A phenylalanine next to the very end of the target's chain stands out in this site, offering an aromatic ring to both helices of a small binder. The target is the RNA polymerase sigma factor SigV from Clostridiaceae.

Target sequence: MLDLKETIKNAQNGNDSAFSTLIKLNKGKLYRTAYLYVKNEEEALDILSDTVYKAYLNIKKLKEPEFFNTWIMRILINTASDTLKKKKKLRYIDDYEKFKIVDEKFGSSIVEKVDLYKAIDCLNINYKNIIILKFFEDMTIKEISAVLKRPEGTIKVYLSRAIKKLKIELKEDFI

Starting minibinder: NDDDDDDDDDDDDDDFYLFMRIAGKIYFVMLRILFGGSDDDNERELKRLLRMLRRVLRRLRRR

Predicted structure:
């Protein structure tokens, strides 16, 4: 059975096989999170690769090994945010057309969810980060605070504001 | 001094939070179908999530 704390310590001591194991355990979550930001498979893989590279170079600096998952998610969020700043004004429509194909196959109201996903994409980056971590990655306020390095009170306020913005954008869908 | 202001917002927020969480799960299942290919497990999970979503949407629309 894998001892996660020992694996992290081995990776910190230069064991490349231990580091690779940690990445394999996390890469699915990291990739899907990157995809939420860039909506492009090739760009999401680039963000994942950059994240893994930065983690490899910096894992010895991780002072508390039990925080590895929070630590690497922070690297990913920062890498994705930097990528978005460089690209600005890119269209995200390809995802939503593909979702329409699934909608037709399953005879469902996925189109209403597409409006939600578009509304999330239009949030400023601070609100978007919190919505993604809270509702897509199922994190608590405390975990989000650790990932984003912001006080819990700030996270609570931003979450409340982001929810209010989303409710306004979607109000006609719920009436 | 008054606790009265808080009660109605809590119920709305709970259902909207559930809606958001279900939508997040649906997004990831759709990604698995689109990029990993459709299989019976993914399709069954999507149908289950869509049923849950319909229930939550009915509650939100009645308010």
């Amino acid at each position: 059975m894998l001892d996660l704390k020992e694996t992290i310590k081995n990776a910190q001591n230069g064991n490349d096989s231990a580091f690779s194991t940690l990445i394999k355990l996390n890469k699915g979550k990291l990739y899907r999170t990157a995809y939420l930001y860039v909506k492009n498979e090739e760009e999401a893989l680039d963000i994942l690769s950059d994240t893994v590279y930065k983690a490899y170079l910096n894992i010895k600096k991780l002072k508390e090994p039990e925080f590895f998952n929070t630590w690497i998610m922070r690297i990913l969020i920062n890498t994705a945010s930097d990528t978005l700043k460089k690209k600005k004004k890119l269209r995200y429509i390809d995802d939503y057309e593909k979702f329409k194909i699934v909608d037709e196959k399953f005879g469902s109201s996925i189109v209403e969810k597409v409006d939600l996903y578009k509304a999330i994409d239009c949030l400023n980056i601070n609100y978007k980060n919190i919505i993604i971590l809270k509702f897509f990655e199922d994190m608590t306020i405390k975990e989000i605070s650790a990932v984003l390095k912001r006080p819990e009170g700030t996270i609570k306020v931003y979450l409340s504001r982001a929810i209010k913005k989303l409710k306004i954008e979607l109000k006609e869908d719920f009436i | 001094n008054d606790d009265d202001d808080d009660d109605d917002d809590d119920d709305d927020d709970d259902d909207f939070y559930l809606f958001m969480r279900i939508a997040g799960k649906i997004y990831f299942v759709m990604l698995r179908i689109l990029f990993g290919g459709s299989d019976d497990d993914n399709e069954r999970e999507l149908k289950r999530l869509l049923r849950m979503l319909r229930r939550v949407l009915r509650r939100l629309r009645r308010r």

All structures here are predicted, and every verdict on binding is computed from them, not measured. Substitutions are always in the binder, and the starting design is the first running best.

## Variant 1

Q: Phenylalanine 16 to tyrosine, alanine 23 to leucine and tyrosine 27 to lysine: a predicted help, a hindrance, or neither? Phe16 rests on the target's Ile163, Lys167 and Phe174, Ala23 on its Tyr117, and Tyr27 among its Leu36, Tyr117 and Phe136.

A: A large hindrance, with no reliable pose predicted. Added polarity or bulk may disrupt these largely hydrophobic contacts, but no single substitution can be blamed.

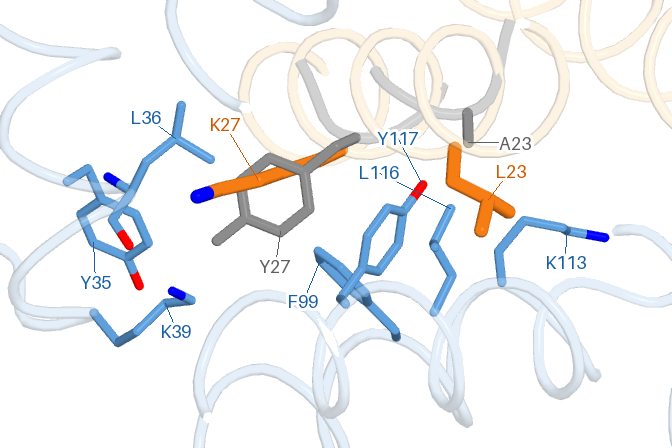
Tyrosine 27 to lysine and alanine 23 to leucine, overlaid on the earlier pose near target Leu36 and Tyr117, with old side chains gray, new ones orange and target residues blue. The close-ups each come from a single predicted structure, whose polar contacts are dashed; some don't hold up in repeat predictions, and the text doesn't count them.

## Variant 2

Q: Would leucine 50 to methionine, in the second helix against target Ser108, tighten or loosen the modelled grip?

A: Neither, likely. Methionine also reaches target Ile110, but salt bridges to target Lys105 and Glu112 disappear elsewhere, perhaps cancelling any gain.

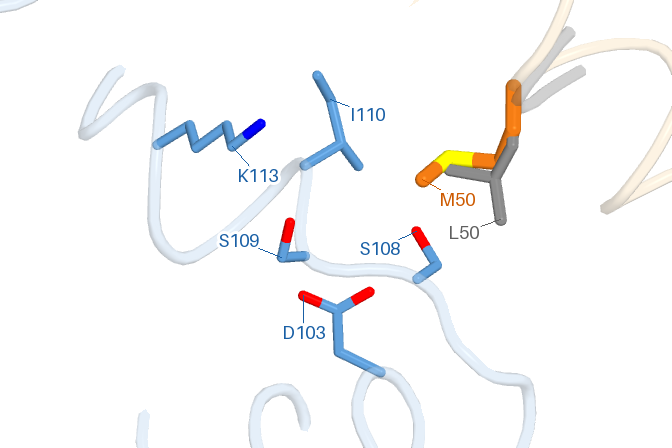
Leucine 50 to methionine beside target Ser108 and Ile110.

## Variant 3

Q: What is the predicted effect of phenylalanine 19 to arginine, where the first helix meets target Leu116 and Phe174?

A: Unfavourable: binding is expected to suffer, and the pose becomes uncertain. A charged group probably suits this oily patch poorly.

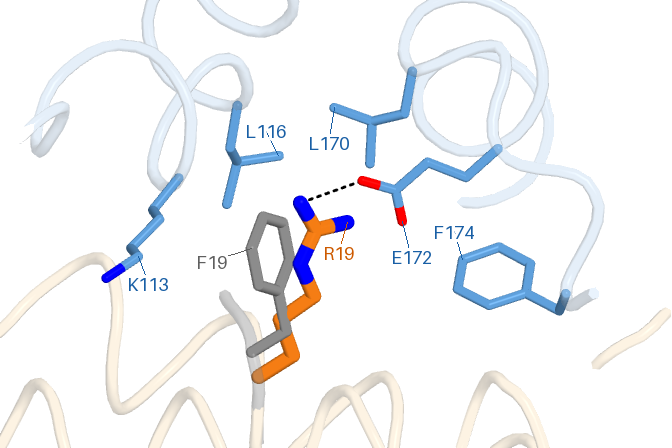
Phenylalanine 19 to arginine near target Leu116 and Phe174.

## Variant 4

Q: Do aspartate 6 to proline and phenylalanine 35 to tryptophan make a stronger predicted binder than the running best? Asp6 lies in a loop without lasting target contact, while Phe35 touches target Tyr35 and Glu41.

A: Yes, stronger, and both are carried forward. Pro6 stays unengaged and Trp35 keeps the same partners. The larger ring may cover them better, though its contribution is not isolated.

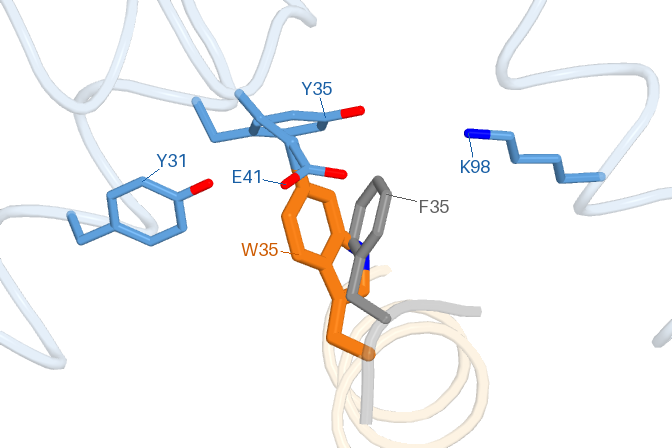
Phenylalanine 35 to tryptophan beside target Tyr35 and Glu41.

## Variant 5

Q: Is modelled binding worse or better with phenylalanine 19 to tyrosine, phenylalanine 28 to leucine, leucine 34 to threonine and leucine 60 to phenylalanine? Phe19 and Leu60 share target Phe174, Phe28 lies against target Arg32 and Phe136, and Leu34 meets target Phe99.

A: Far worse, with no dependable pose. Several packing sites change at once, so the cause stays open.

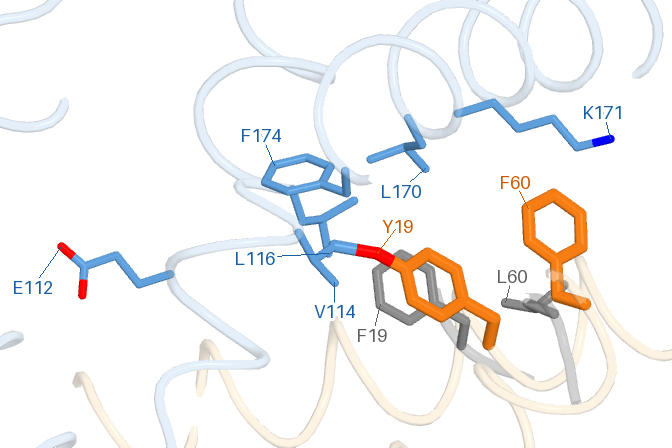
Phenylalanine 19 to tyrosine and leucine 60 to phenylalanine around target Leu116 and Phe174.

## Variant 6

Q: What is the computed verdict on aspartate 7 to leucine, methionine 30 to glutamine and leucine 57 to isoleucine? Asp7 has no regular partner, Met30 touches target Phe99, Val102 and Lys113, and Leu57 touches target Glu112 and Phe174.

A: Neither help nor hindrance, so none is kept. Gln30 retains Phe99, Ile57 retains Phe174, and Leu7 stays free. Gains and losses elsewhere may balance.

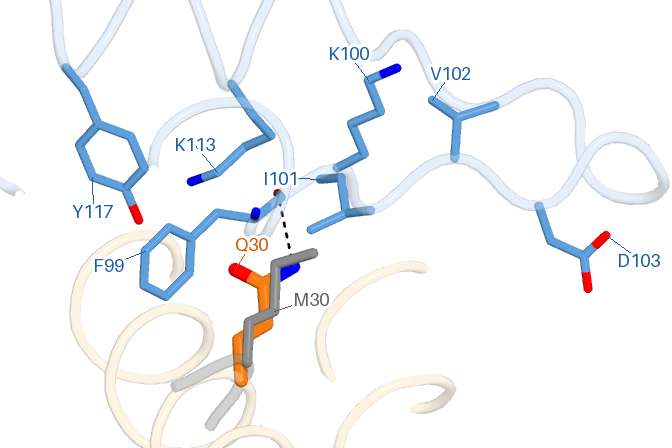
Methionine 30 to glutamine near target Phe99 and Val102.

## Variant 7

Q: Would aspartate 7 to serine, glycine 24 to methionine and lysine 25 to glutamate tighten or loosen the predicted grip? Asp7 is unengaged, Gly24 grazes target Phe135 and Phe136, and Lys25 brushes target Asp138.

A: Loosen it greatly, leaving no trustworthy pose. Methionine may not fit where glycine sat, and glutamate may repel Asp138, but neither is tested alone.

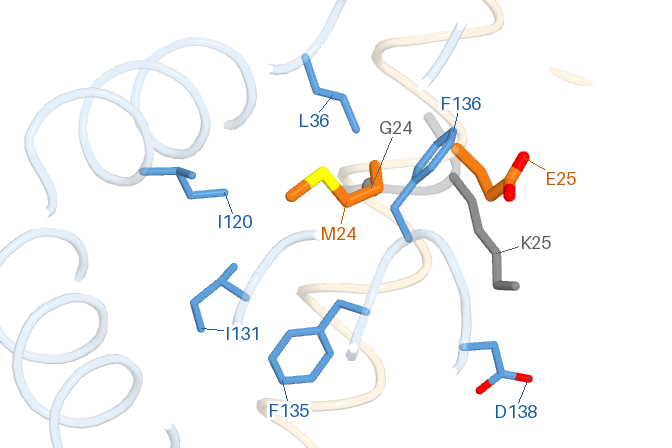
Glycine 24 to methionine and lysine 25 to glutamate near target Phe135, Phe136 and Asp138.

## Variant 8

Q: How do aspartate 7 to serine, leucine 50 to proline and arginine 54 to serine affect predicted binding? Asp7 has no stable contact, and the other two only skim the target loop around Ser108.

A: Very unfavourably, and the binder cannot be placed with confidence. The light contacts explain little, but proline may break the second helix.

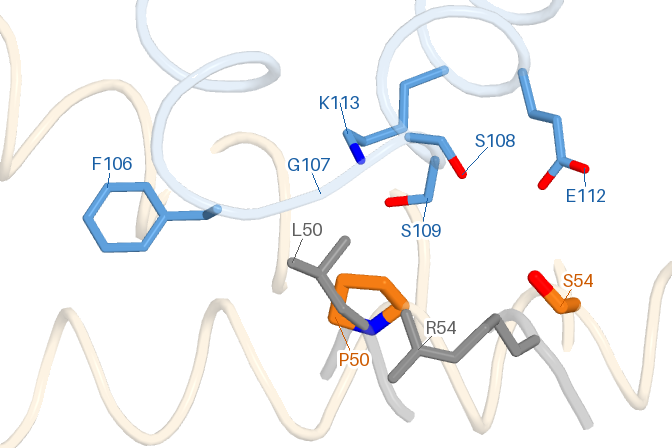
Leucine 50 to proline and arginine 54 to serine near target Phe106 and Ser108.

## Variant 9

Q: Do methionine 30 to glutamine, leucine 31 to methionine and tryptophan 35 to methionine outdo the running best in predicted binding? Met30 and Leu31 both meet target Phe99, while Leu31 and Trp35 both meet target Tyr35.

A: Yes, and all three are kept. The pose shifts: Met31 lies on target Tyr31 and Arg32, Met35 reaches target Gly28, and Gln30 hardly touches Phe99. Flexible methionines may let the binder settle differently, but the credit belongs to the set.

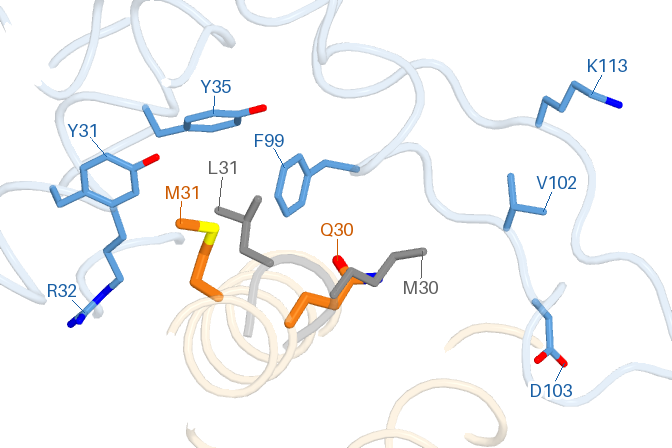
Methionine 30 to glutamine and leucine 31 to methionine near target Tyr31, Arg32 and Phe99.

## Variant 10

Q: Is predicted binding worse or better with phenylalanine 16 to tyrosine and leucine 57 to arginine? Phe16 nestles among target Ile163, Leu166, Leu170 and Phe174, and Leu57 sits on target Val114 and Phe174.

A: Much worse, without a credible pose. Both bring polar groups to hydrophobic surface, and either could be responsible.

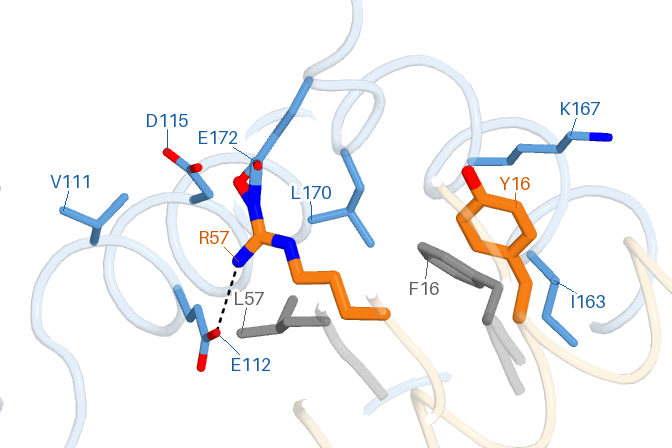
Phenylalanine 16 to tyrosine and leucine 57 to arginine near target Val111, Ile163 and Leu170.

## Variant 11

Q: Are aspartate 5 to glutamate and tyrosine 27 to lysine a predicted help or hindrance? Asp5 forms a salt bridge with target Lys134. Tyr27 hydrogen-bonds to the backbone of target Arg32 and fits among target Leu36, Phe99, Tyr117 and Phe136.

A: A major hindrance. Glu5 loses the salt bridge, and Lys27 keeps only Phe99 and Tyr117. Both variants carrying Lys27 fare badly, suggesting that the ring and its hydroxyl matter, though neither isolates it.

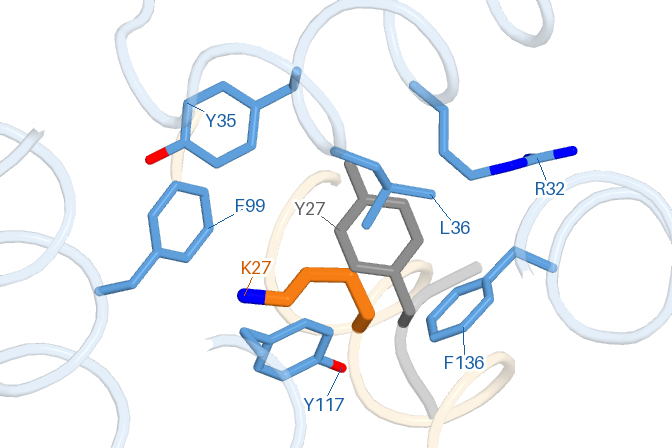
Tyrosine 27 to lysine among target Arg32, Leu36, Tyr117 and Phe136.

## Variant 12

Q: Would phenylalanine 28 to arginine, at a position leaning on target Arg32, tighten or loosen the modelled grip?

A: Tighten it, so it joins the running best. Arg28 still lies against Arg32 and now hydrogen-bonds to the backbone of target Phe135 and Phe136. Those bonds apparently outweigh the repulsion between like charges.

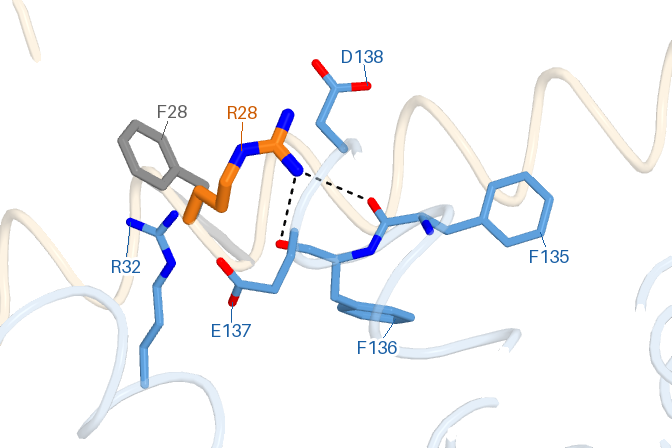
Arginine replacing phenylalanine 28 beside target Arg32, Phe135 and Phe136.

## Variant 13

Q: What is the computed effect of aspartate 12 to tyrosine, alanine 23 to serine, serine 38 to alanine and leucine 57 to isoleucine? Asp12 grazes target Lys167, Ala23 grazes target Leu116 and Phe136, Ser38 is free, and Leu57 touches target Ile110, Val114 and Phe174.

A: Favourable: predicted binding improves, and all four are kept. Ile57 trades Ile110 for target Val111 and Glu112, and binder Arg61 gains a salt bridge to Glu112. The other three make little or no contact. The second helix may sit better, although Ile57 also appeared in a neutral variant.

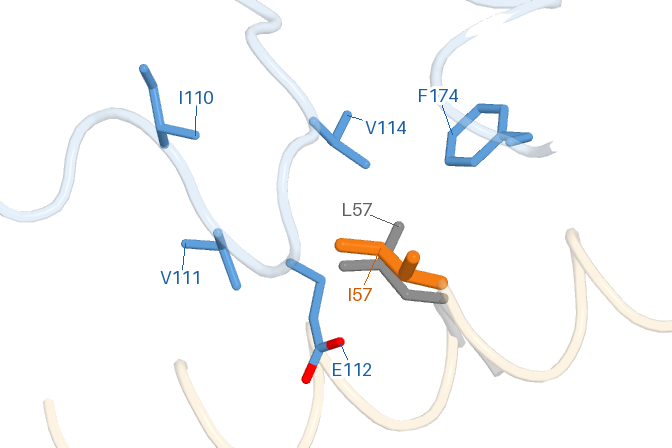
Leucine 57 to isoleucine among target Val111, Glu112, Val114 and Phe174.

## Variant 14

Q: Do tyrosine 17 to leucine, arginine 21 to lysine and leucine 50 to glutamate give a stronger predicted binder? Tyr17 and Arg21 rest on target Phe135, Tyr17 also on target Ile163, and Leu50 brushes target Val111.

A: No, an equivalent one, and they are dropped. Leu17 keeps Phe135, while Lys21 and Glu50 touch the target only lightly. These positions seem fairly tolerant.

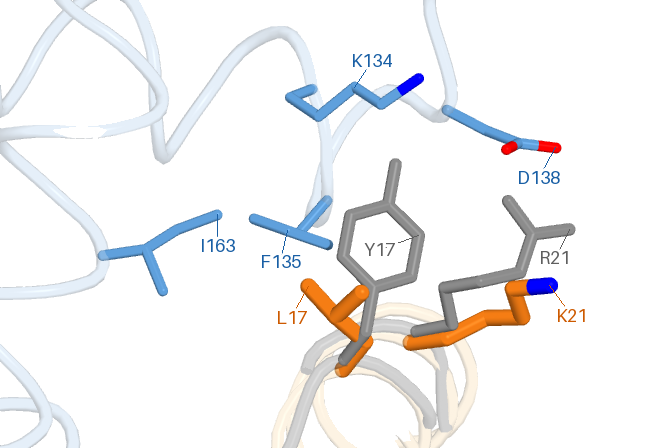
Tyrosine 17 to leucine and arginine 21 to lysine near target Phe135 and Ile163.

## Variant 15

Q: Is modelled binding worse or better with arginine 21 to tryptophan and leucine 60 to asparagine, which lie on target Phe135 and Phe174 respectively?

A: Worse. Trp21 makes only glancing contact. Asn60 adds a hydrogen bond to Phe174's backbone, but binder Ile57 leaves that residue and binder Arg61 loses its bonds to target Glu112. The losses probably dominate.

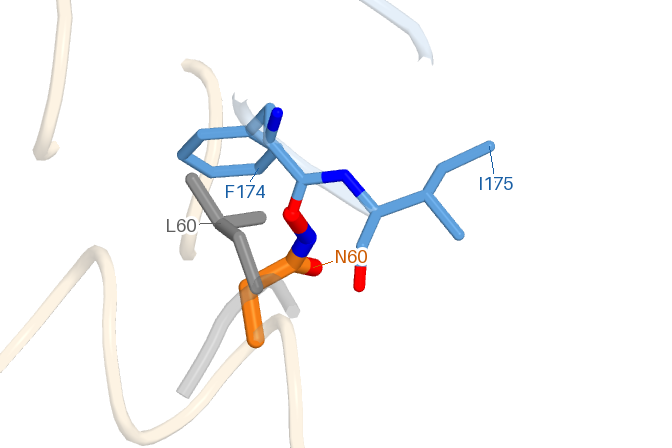
Leucine 60 to asparagine beside target Phe174 and Ile175.

## Variant 16

Q: Is arginine 61 to phenylalanine a predicted help or hindrance? Arg61 forms a salt bridge with target Glu112 and hydrogen-bonds to the backbone of target Glu112 and Asp173.

A: A hindrance. Phe61 rests on target Asp173 and Phe174 but cannot make those polar bonds, which likely anchor the end of the helix.

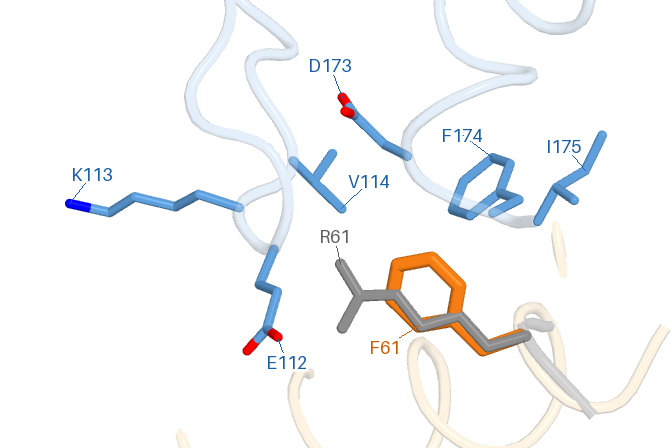
Arginine 61 to phenylalanine near target Glu112, Asp173 and Phe174.

## What the target wants

The best design is variant 13, which also carries the substitutions from variants 4, 9 and 12. It is predicted to bind far better than the start, with a confidently modelled interface.

Final sequence: NDDDDPDDDDDYDDDFYLFMRISGKIYRVQMRILMGGADDDNERELKRLLRMLRRVIRRLRRR

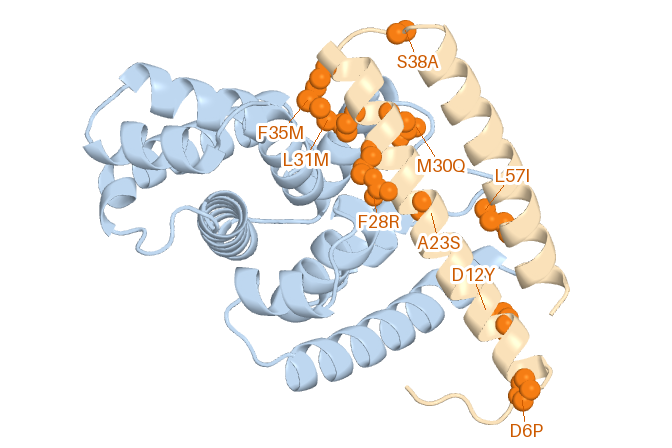
The whole final complex, with the target pale blue, the binder pale orange and side chains that differ from the start as orange spheres.

The predictions favor hydrophobic side chains around the target's Phe174, Leu116 and Leu170, supplied by binder Phe16, Phe19, Met20, Ile57 and Leu60. They favor tyrosine at binder position 27, between target Leu36, Tyr117 and Phe136, and the shifted pose in which binder Met31 and Met35 meet target Tyr31. Arginine suits binder position 28, where it reaches target backbone, and position 61, where it pairs with target Glu112.

They disfavor arginine at binder position 19 and phenylalanine at 61. With less certainty, since these came in combinations, they also argue against polar groups at 16, 57 and 60, lysine at 27, bulk at 24 and proline within the second helix.